# Editing an antibody Fv against a Pop8-like protein

The target was the Ribonucleases P/MRP subunit Pop8-like domain-containing protein from Mucorales.

Target sequence: MSTTNTSNTKPWFKNLKPIQEWQYLKVKIWSDEELDVNITEVSFRMSIQQALQSIFGQVGASCYVNVLDWNQYRNEGIIKVKQSELTTVWSSMLNHQFLIANKACALDVVSSSAHLISLAQ

Starting VH and VL, each numbered sequentially: VH: EVQLVQSGAEVKKPGSSVKVSCKASGGTLDFVAISWVRQAPGQGLEWMGGIIPKLGITNYAQKFQGRVTITADESTSTAYMELSSLRSEDTAVYYCARRDLLEDYSPFDSWGQGTLVTVSS VL: NFMLTQPHSVSESPGKTVTISCTRSSGSIRSSYIYWYQQRPGSAPTTVIYRDDERPSGVPDRFSGSIDSSSNSASLTISGLKTEDEADYYCQSDLFVFRHIVFGGGTKLTVL

The predicted pose of the binder on its target:
């Protein structure tokens, strides 16, 4: 009990290598005004690809992004990305602004998880 | 439970800079957002900016753009806020506050104790 | 891009109910979540309501939050008022979890 090393003792989970290769992001399309149209999964996927291209060019466009789910009622989706590309994908989304039906929109990362179980909706 | 411990009070001259630290204990800075919020005597809360330490991504309120720099050191679990070109109206208590990015739309769930910065001639 | 306006002060007697409003100046109050913080003198703020109407563990159920789309406002309601509820209360909205964080001006609650 009194023998715990403070900074150098690694918990039992330090060897969970496979679950560290991927990151899952819950992403919302946010708008300044109420949208009159349903946003499709295709539009969601395209907005992320445009963010990657717009912010980081060809390097951004080569990032792996897999849309696993899209909830058109909440305008929220779940994407799977590589851990090694996480900063690029996240930064691209936070810095990209676009229009849907002439209304200002943006991408907002609502939450993040390395575990598939957090994707249960 | 994560505790945020801030550096001590400072007295500064106009035109100088101050750098306030905010150390997380009982946890890491993995997938959190650290915000800096100030409060002048008898006044309300004012968001200054924030950082996602794991990714190095920063955002600043427009009012402070150009005068504030927010950084983090993952190895020490410490965030920093530096405010330059100090004026008397910068006299305030400066708080750091944490949001857990693993939770959807999380609140600021932990606040530092505050750091009083007094700017006087 | 927008402001959150709160009354400067409210007062009420112990045992009564008080409502503190938070009105959004532009854009819809429904476009993002509203959070409420309590701050006692000399202390850091603490969360009393998040995501419009949810209470963190440990916050009494006499604290409640609500949204009124017609007035474009949020409200914090404290029933069964106690002297320990005397504090400043701030609403907060964020268009984005990490950015565009806006606090209301704050409301001083006095319990007489």

All structures and effects on binding described here came from computational prediction, and none was measured at the bench.

## Step 1: VH position 103

Changing VH glutamate 103 to isoleucine, in CDR-H3, improved predicted binding, and the variant became the reference. Both side chains only grazed target Val110 and Ser111, while VH Ile57 lost its contact with target Ser91. The contacts therefore did not explain the gain. Possibly a neutral, beta-branched residue suited the loop's bound shape better.

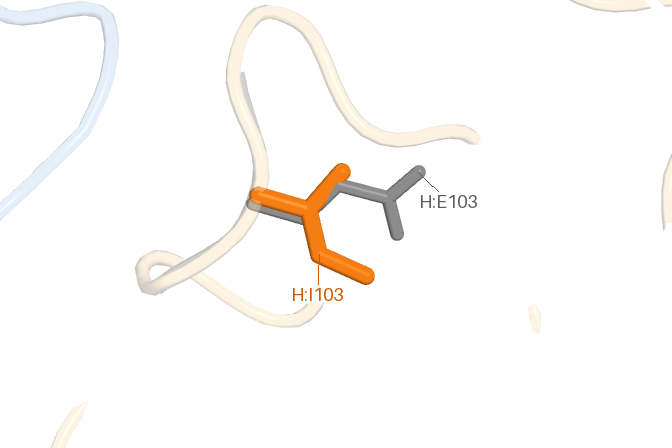
VH glutamate 103 to isoleucine, with the old side chain gray and the new one orange; target residues, blue in close-ups, are too distant to appear here. These views use one predicted model apiece and draw its polar contacts as dashes; the discussion ignores those that don't recur across predictions.

## Step 2: VH position 105 and VL position 32

Two edits came together, VH tyrosine 105 to arginine in CDR-H3 and VL serine 32 to tyrosine in CDR-L1, and the pair scored far below the reference. VH Tyr105 had rested against target Lys28 and Val110, hydrogen-bonded to Glu76 and paired its backbone with that of Val110. VL Ser32 had made no consistent contact.

The variant could not be placed reliably on the target, and neither edit was kept. Losing the well-connected tyrosine seemed the likelier cause, although this step did not separate the two.

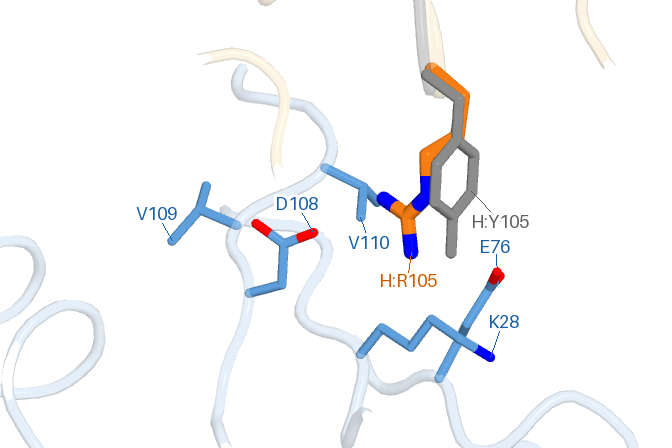
VH tyrosine 105 to arginine, overlaid on the reference pose with target Lys28, Glu76 and Asp108 to Val110.

## Step 3: VH position 105

On its own, VH tyrosine 105 to aspartate sharply reduced predicted binding and was discarded. No dependable binding mode emerged, so only the old contacts offered clues. Aspartate lacked the ring that had lain against target Lys28 and Val110, and it would have brought a negative charge toward target Glu76 in place of a hydrogen bond donor.

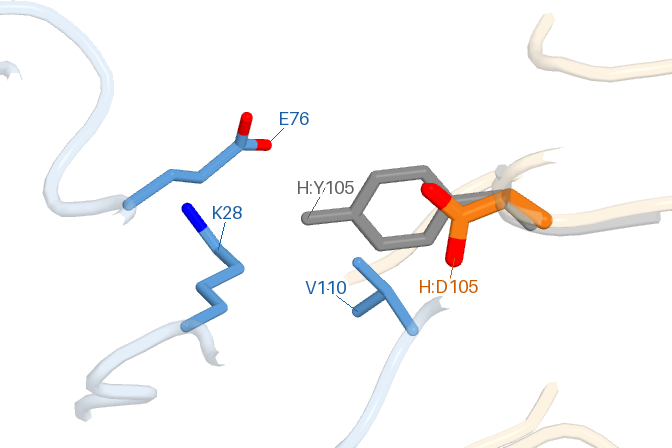
VH tyrosine 105 to aspartate, overlaid on the reference pose beside target Lys28, Glu76 and Val110.

## Step 4: VL position 27

The CDR-L1 edit VL glycine 27 to aspartate was expected to hurt considerably, so the reference stood. Either residue only brushed Asp32, in a target loop, and VH Ile57 regained its contact with target Ser91. Such small differences did not account for so large a drop. Repulsion between the two aspartates was plausible, as was the loss of a backbone conformation that favored glycine.

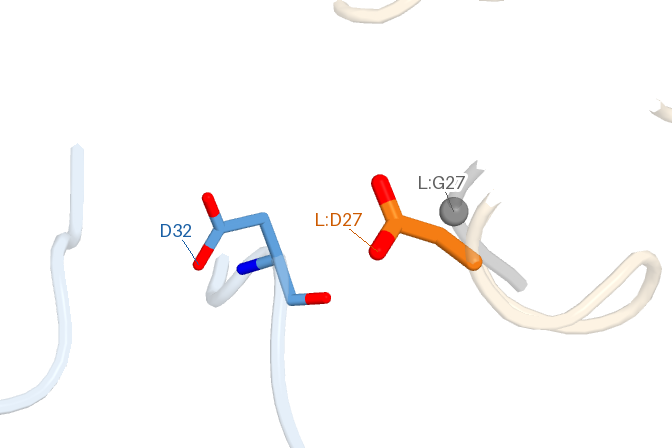
VL glycine 27 to aspartate, next to target Asp32.

## Step 5: VH position 103

With VH isoleucine 103 changed to proline, the design fell far below the reference, and isoleucine stayed. That residue had merely skimmed target Val110 and Ser111, yet the proline variant had no convincing placement. This suggested a backbone problem. Nearby VH Leu101 and Tyr105 both made main-chain hydrogen bonds to a target strand, and a proline between them could have bent the loop out of register.

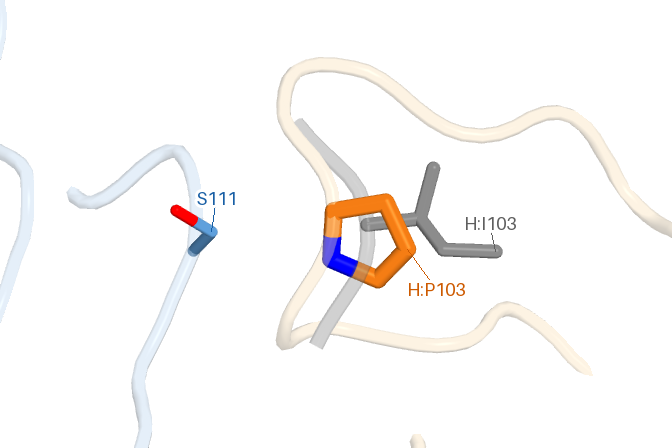
VH isoleucine 103 to proline, superimposed on the reference pose near target Ser111.

## Step 6: VH position 31

Predicted binding was essentially unchanged by VH phenylalanine 31 to arginine, in CDR-H1, and the edit was not carried forward. The phenylalanine had nestled against target Gln23, Leu86, Trp90 and Ser112, whereas arginine found no lasting partner. Apparently that aromatic packing contributed less than its extent suggested.

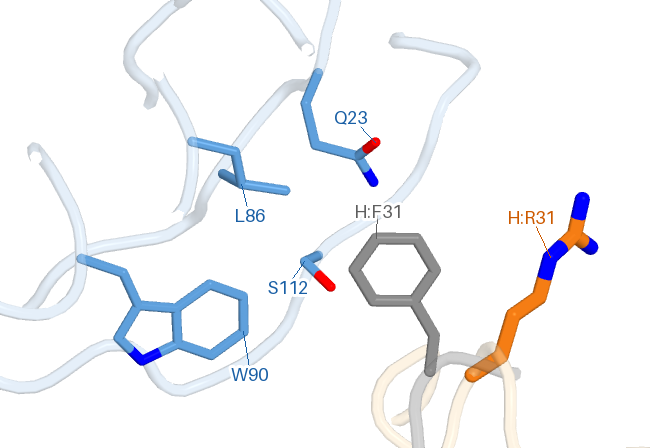
VH phenylalanine 31 to arginine, with target Gln23, Leu86, Trp90 and Ser112.

## Step 7: VL position 97

In CDR-L3, VL valine 97 to methionine scored below the reference and was dropped. Valine had leaned on target Val110. Methionine instead made a backbone hydrogen bond to target Asp108, and VH Phe31 came away from target Trp90. A compact, branched side chain probably fitted against the strand better than a long, flexible one.

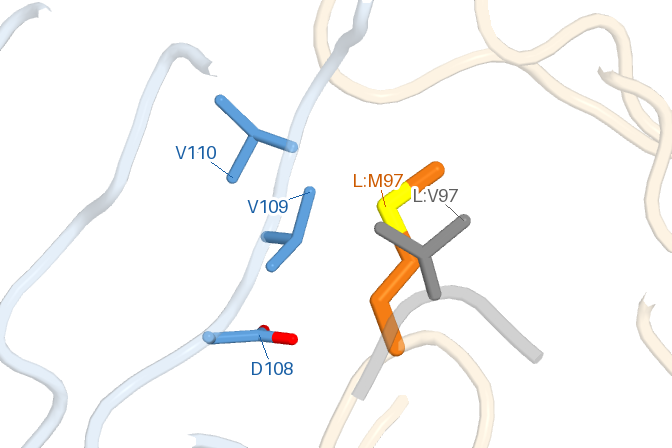
VL valine 97 to methionine, alongside target Asp108, Val109 and Val110.

## Step 8: VH position 102

Changing VH leucine 102 to glutamate, in CDR-H3, was expected to help, and this design became the reference. Leucine had sat against target Ser113, while glutamate made only glancing contact with Ser111 and Ser112. No new bond explained the improvement, though a polar side chain may have been more comfortable beside this run of target serines.

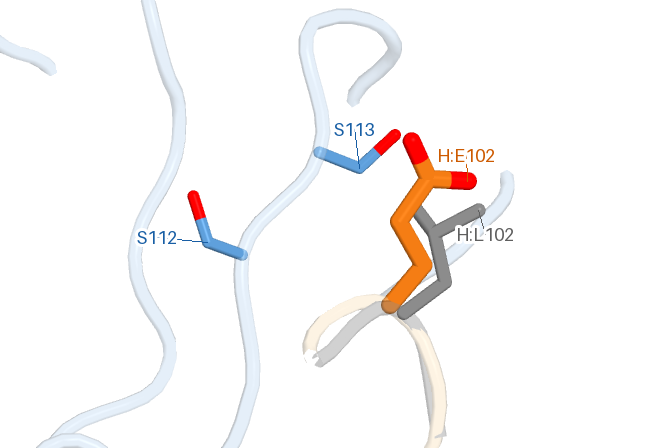
VH leucine 102 to glutamate, near target Ser112 and Ser113.

## Step 9: VH position 105

VH tyrosine 105 to aspartate, now made on the updated reference, again greatly reduced predicted binding and was rejected. The tyrosine had been hydrogen-bonded to target Glu76 and had held Val110 through both packing and backbone pairing. With aspartate, the model settled on no trustworthy complex. The gain at VH position 102 had evidently not made this substitution tolerable.

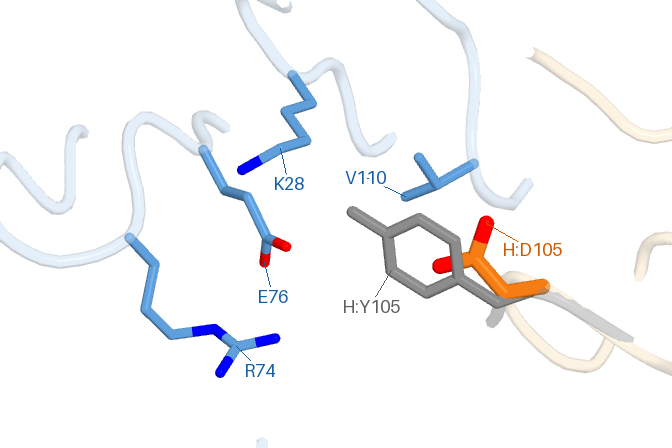
VH tyrosine 105 to aspartate, laid over the reference pose with target Lys28, Arg74, Glu76 and Val110.

## Step 10: VH position 31 and VL position 32

Together, VH phenylalanine 31 to lysine and VL serine 32 to arginine scored above the reference, and both were carried forward. Lysine gave up the phenylalanine's contacts with target Gln23, Leu86 and Trp90 and formed no stable ones of its own. Where VL Ser32 had hardly reached target Trp30, arginine lay against it and formed a salt bridge with target Asp108.

Elsewhere, VH Glu102 gained packing and a hydrogen bond with target Ser113, VL Ser31 met target Trp30, and VH Leu101 left target Trp90. The arginine was the more plausible source of the gain, since its long, cationic side chain suited an aromatic ring beside an acid, but neither edit was tested alone.

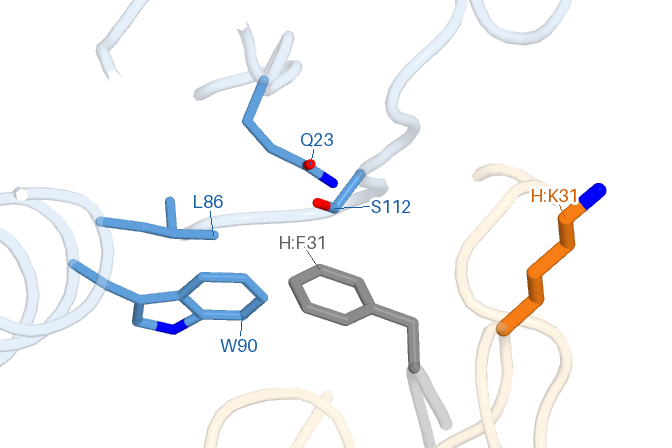
VH phenylalanine 31 to lysine, with target Gln23, Leu86, Trp90 and Ser112.

## Step 11: VH position 101

The CDR-H3 edit VH leucine 101 to histidine reduced predicted binding and was not kept. Histidine preserved the main-chain pairing with target Ser112 and even added a hydrogen bond to that residue's backbone. Across the interface, however, VL Ser31 parted from target Trp30, VL Phe96 left target Leu94, and VL Val97 lost its backbone bond to target Asp108. The local gain may have come at the price of seating VL less well.

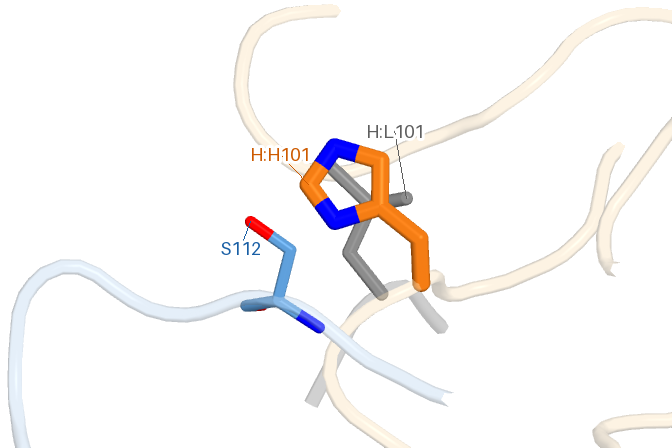
VH leucine 101 to histidine, beside target Ser112.

## Step 12: VL position 96

Changing VL phenylalanine 96 to lysine, in CDR-L3, was expected to hurt, and the reference was retained. The ring had covered target Leu94, Ala106 and Asp108, but lysine held on to nothing, despite the acid in that patch.

VH Glu102 also lost its packing with target Ser113, and VL Ser31 and Leu95 lost theirs with target Trp30. New contacts from VH Leu101 to target Trp90 and from VH Tyr105 to target Trp30 did not compensate. The site seemed to need nonpolar bulk more than a complementary charge.

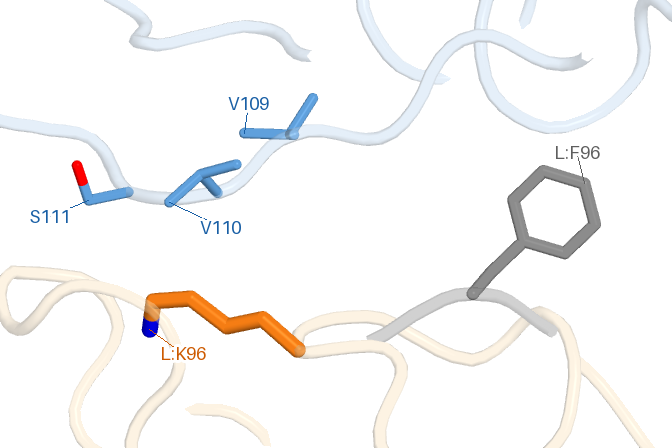
VL phenylalanine 96 to lysine, with the old binder laid onto the new pose near target Val109, Val110 and Ser111.

## Step 13: VH position 105 and VL position 96

The combination of VH tyrosine 105 to threonine and VL phenylalanine 96 to valine scored far below the reference and was set aside. The tyrosine had engaged target Glu76 and Val110, and the phenylalanine target Leu94, Ala106 and Asp108. The variant gave no reliable complex to inspect. The smaller residues presumably could not span the same distances, though the damage could not be apportioned between them.

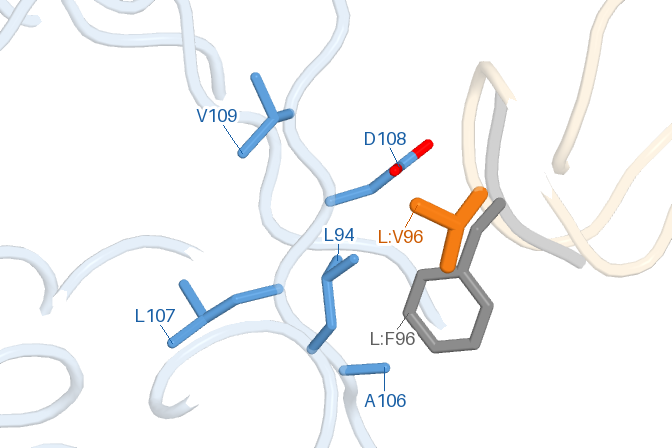
VL phenylalanine 96 to valine, superimposed on the reference pose with target Leu94 and Ala106 to Val109.

## Step 14: VH position 101

Predicted binding improved with VH leucine 101 to isoleucine, which entered the reference. The backbone pairing with target Ser112 persisted, VL Ser28 gained a backbone hydrogen bond to target Asp32, and VH Ile57 lost contact with target Thr87. Nothing at the edited residue explained the gain. Beta branching may have favored an extended backbone more than leucine or histidine had.

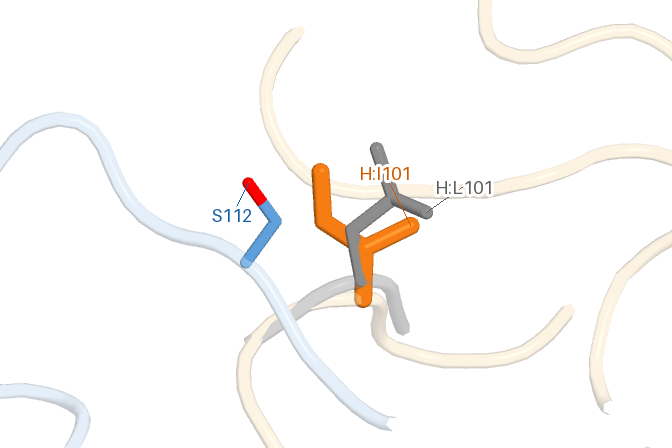
VH leucine 101 to isoleucine, beside target Ser112.

## The resulting design and what the target wanted

The design from step 14 was the best overall, scoring far above the start with a confidently predicted interface. It carried VH Lys31, Ile101, Glu102 and Ile103, together with VL Arg32.

Final sequences: VH: EVQLVQSGAEVKKPGSSVKVSCKASGGTLDKVAISWVRQAPGQGLEWMGGIIPKLGITNYAQKFQGRVTITADESTSTAYMELSSLRSEDTAVYYCARRDIEIDYSPFDSWGQGTLVTVSS VL: NFMLTQPHSVSESPGKTVTISCTRSSGSIRSRYIYWYQQRPGSAPTTVIYRDDERPSGVPDRFSGSIDSSSNSASLTISGLKTEDEADYYCQSDLFVFRHIVFGGGTKLTVL

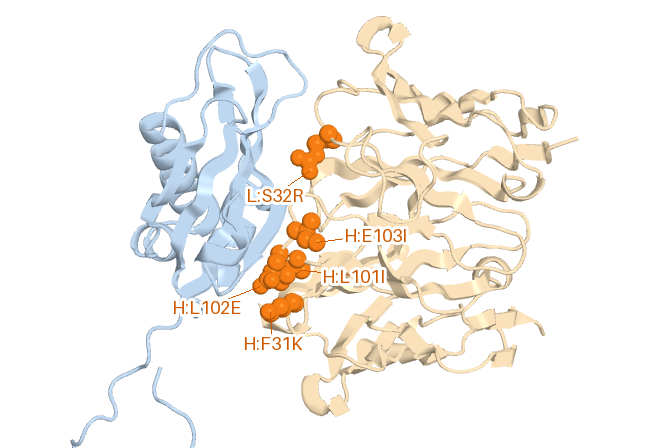
The whole final complex, with the target pale blue, the binder pale orange and the side chains that differ from the start as orange spheres.

The predictions favored a CDR-H3 whose backbone paired with the target strand at Val110 and Ser112. In VH, that went with isoleucines at 101 and 103, glutamate at 102 beside target Ser113, and above all tyrosine at 105, reaching target Glu76. VH Asp104, never edited, added a salt bridge to target Lys26.

In VL, they favored an aromatic ring at 96 against target Leu94 and a compact hydrophobic residue at 97 against target Val110. Arginine at VL 32 probably helped by engaging target Trp30 and Asp108. On the target's helical surface, Leu86 and Trp90 were covered by a nonpolar group of VH Ile52, Leu55 and Ile57 and VL Phe98, while VL Arg99 hydrogen-bonded to target Leu94 and Asn95. No alternatives were tried for these residues. VH position 31 did not appear to need its aromatic ring.

The predictions argued against giving up VH Tyr105, placing proline at VH 103 or histidine at VH 101, and putting lysine at VL 96 or methionine at VL 97. They also strongly disfavored aspartate at VL 27, next to the target's own Asp32.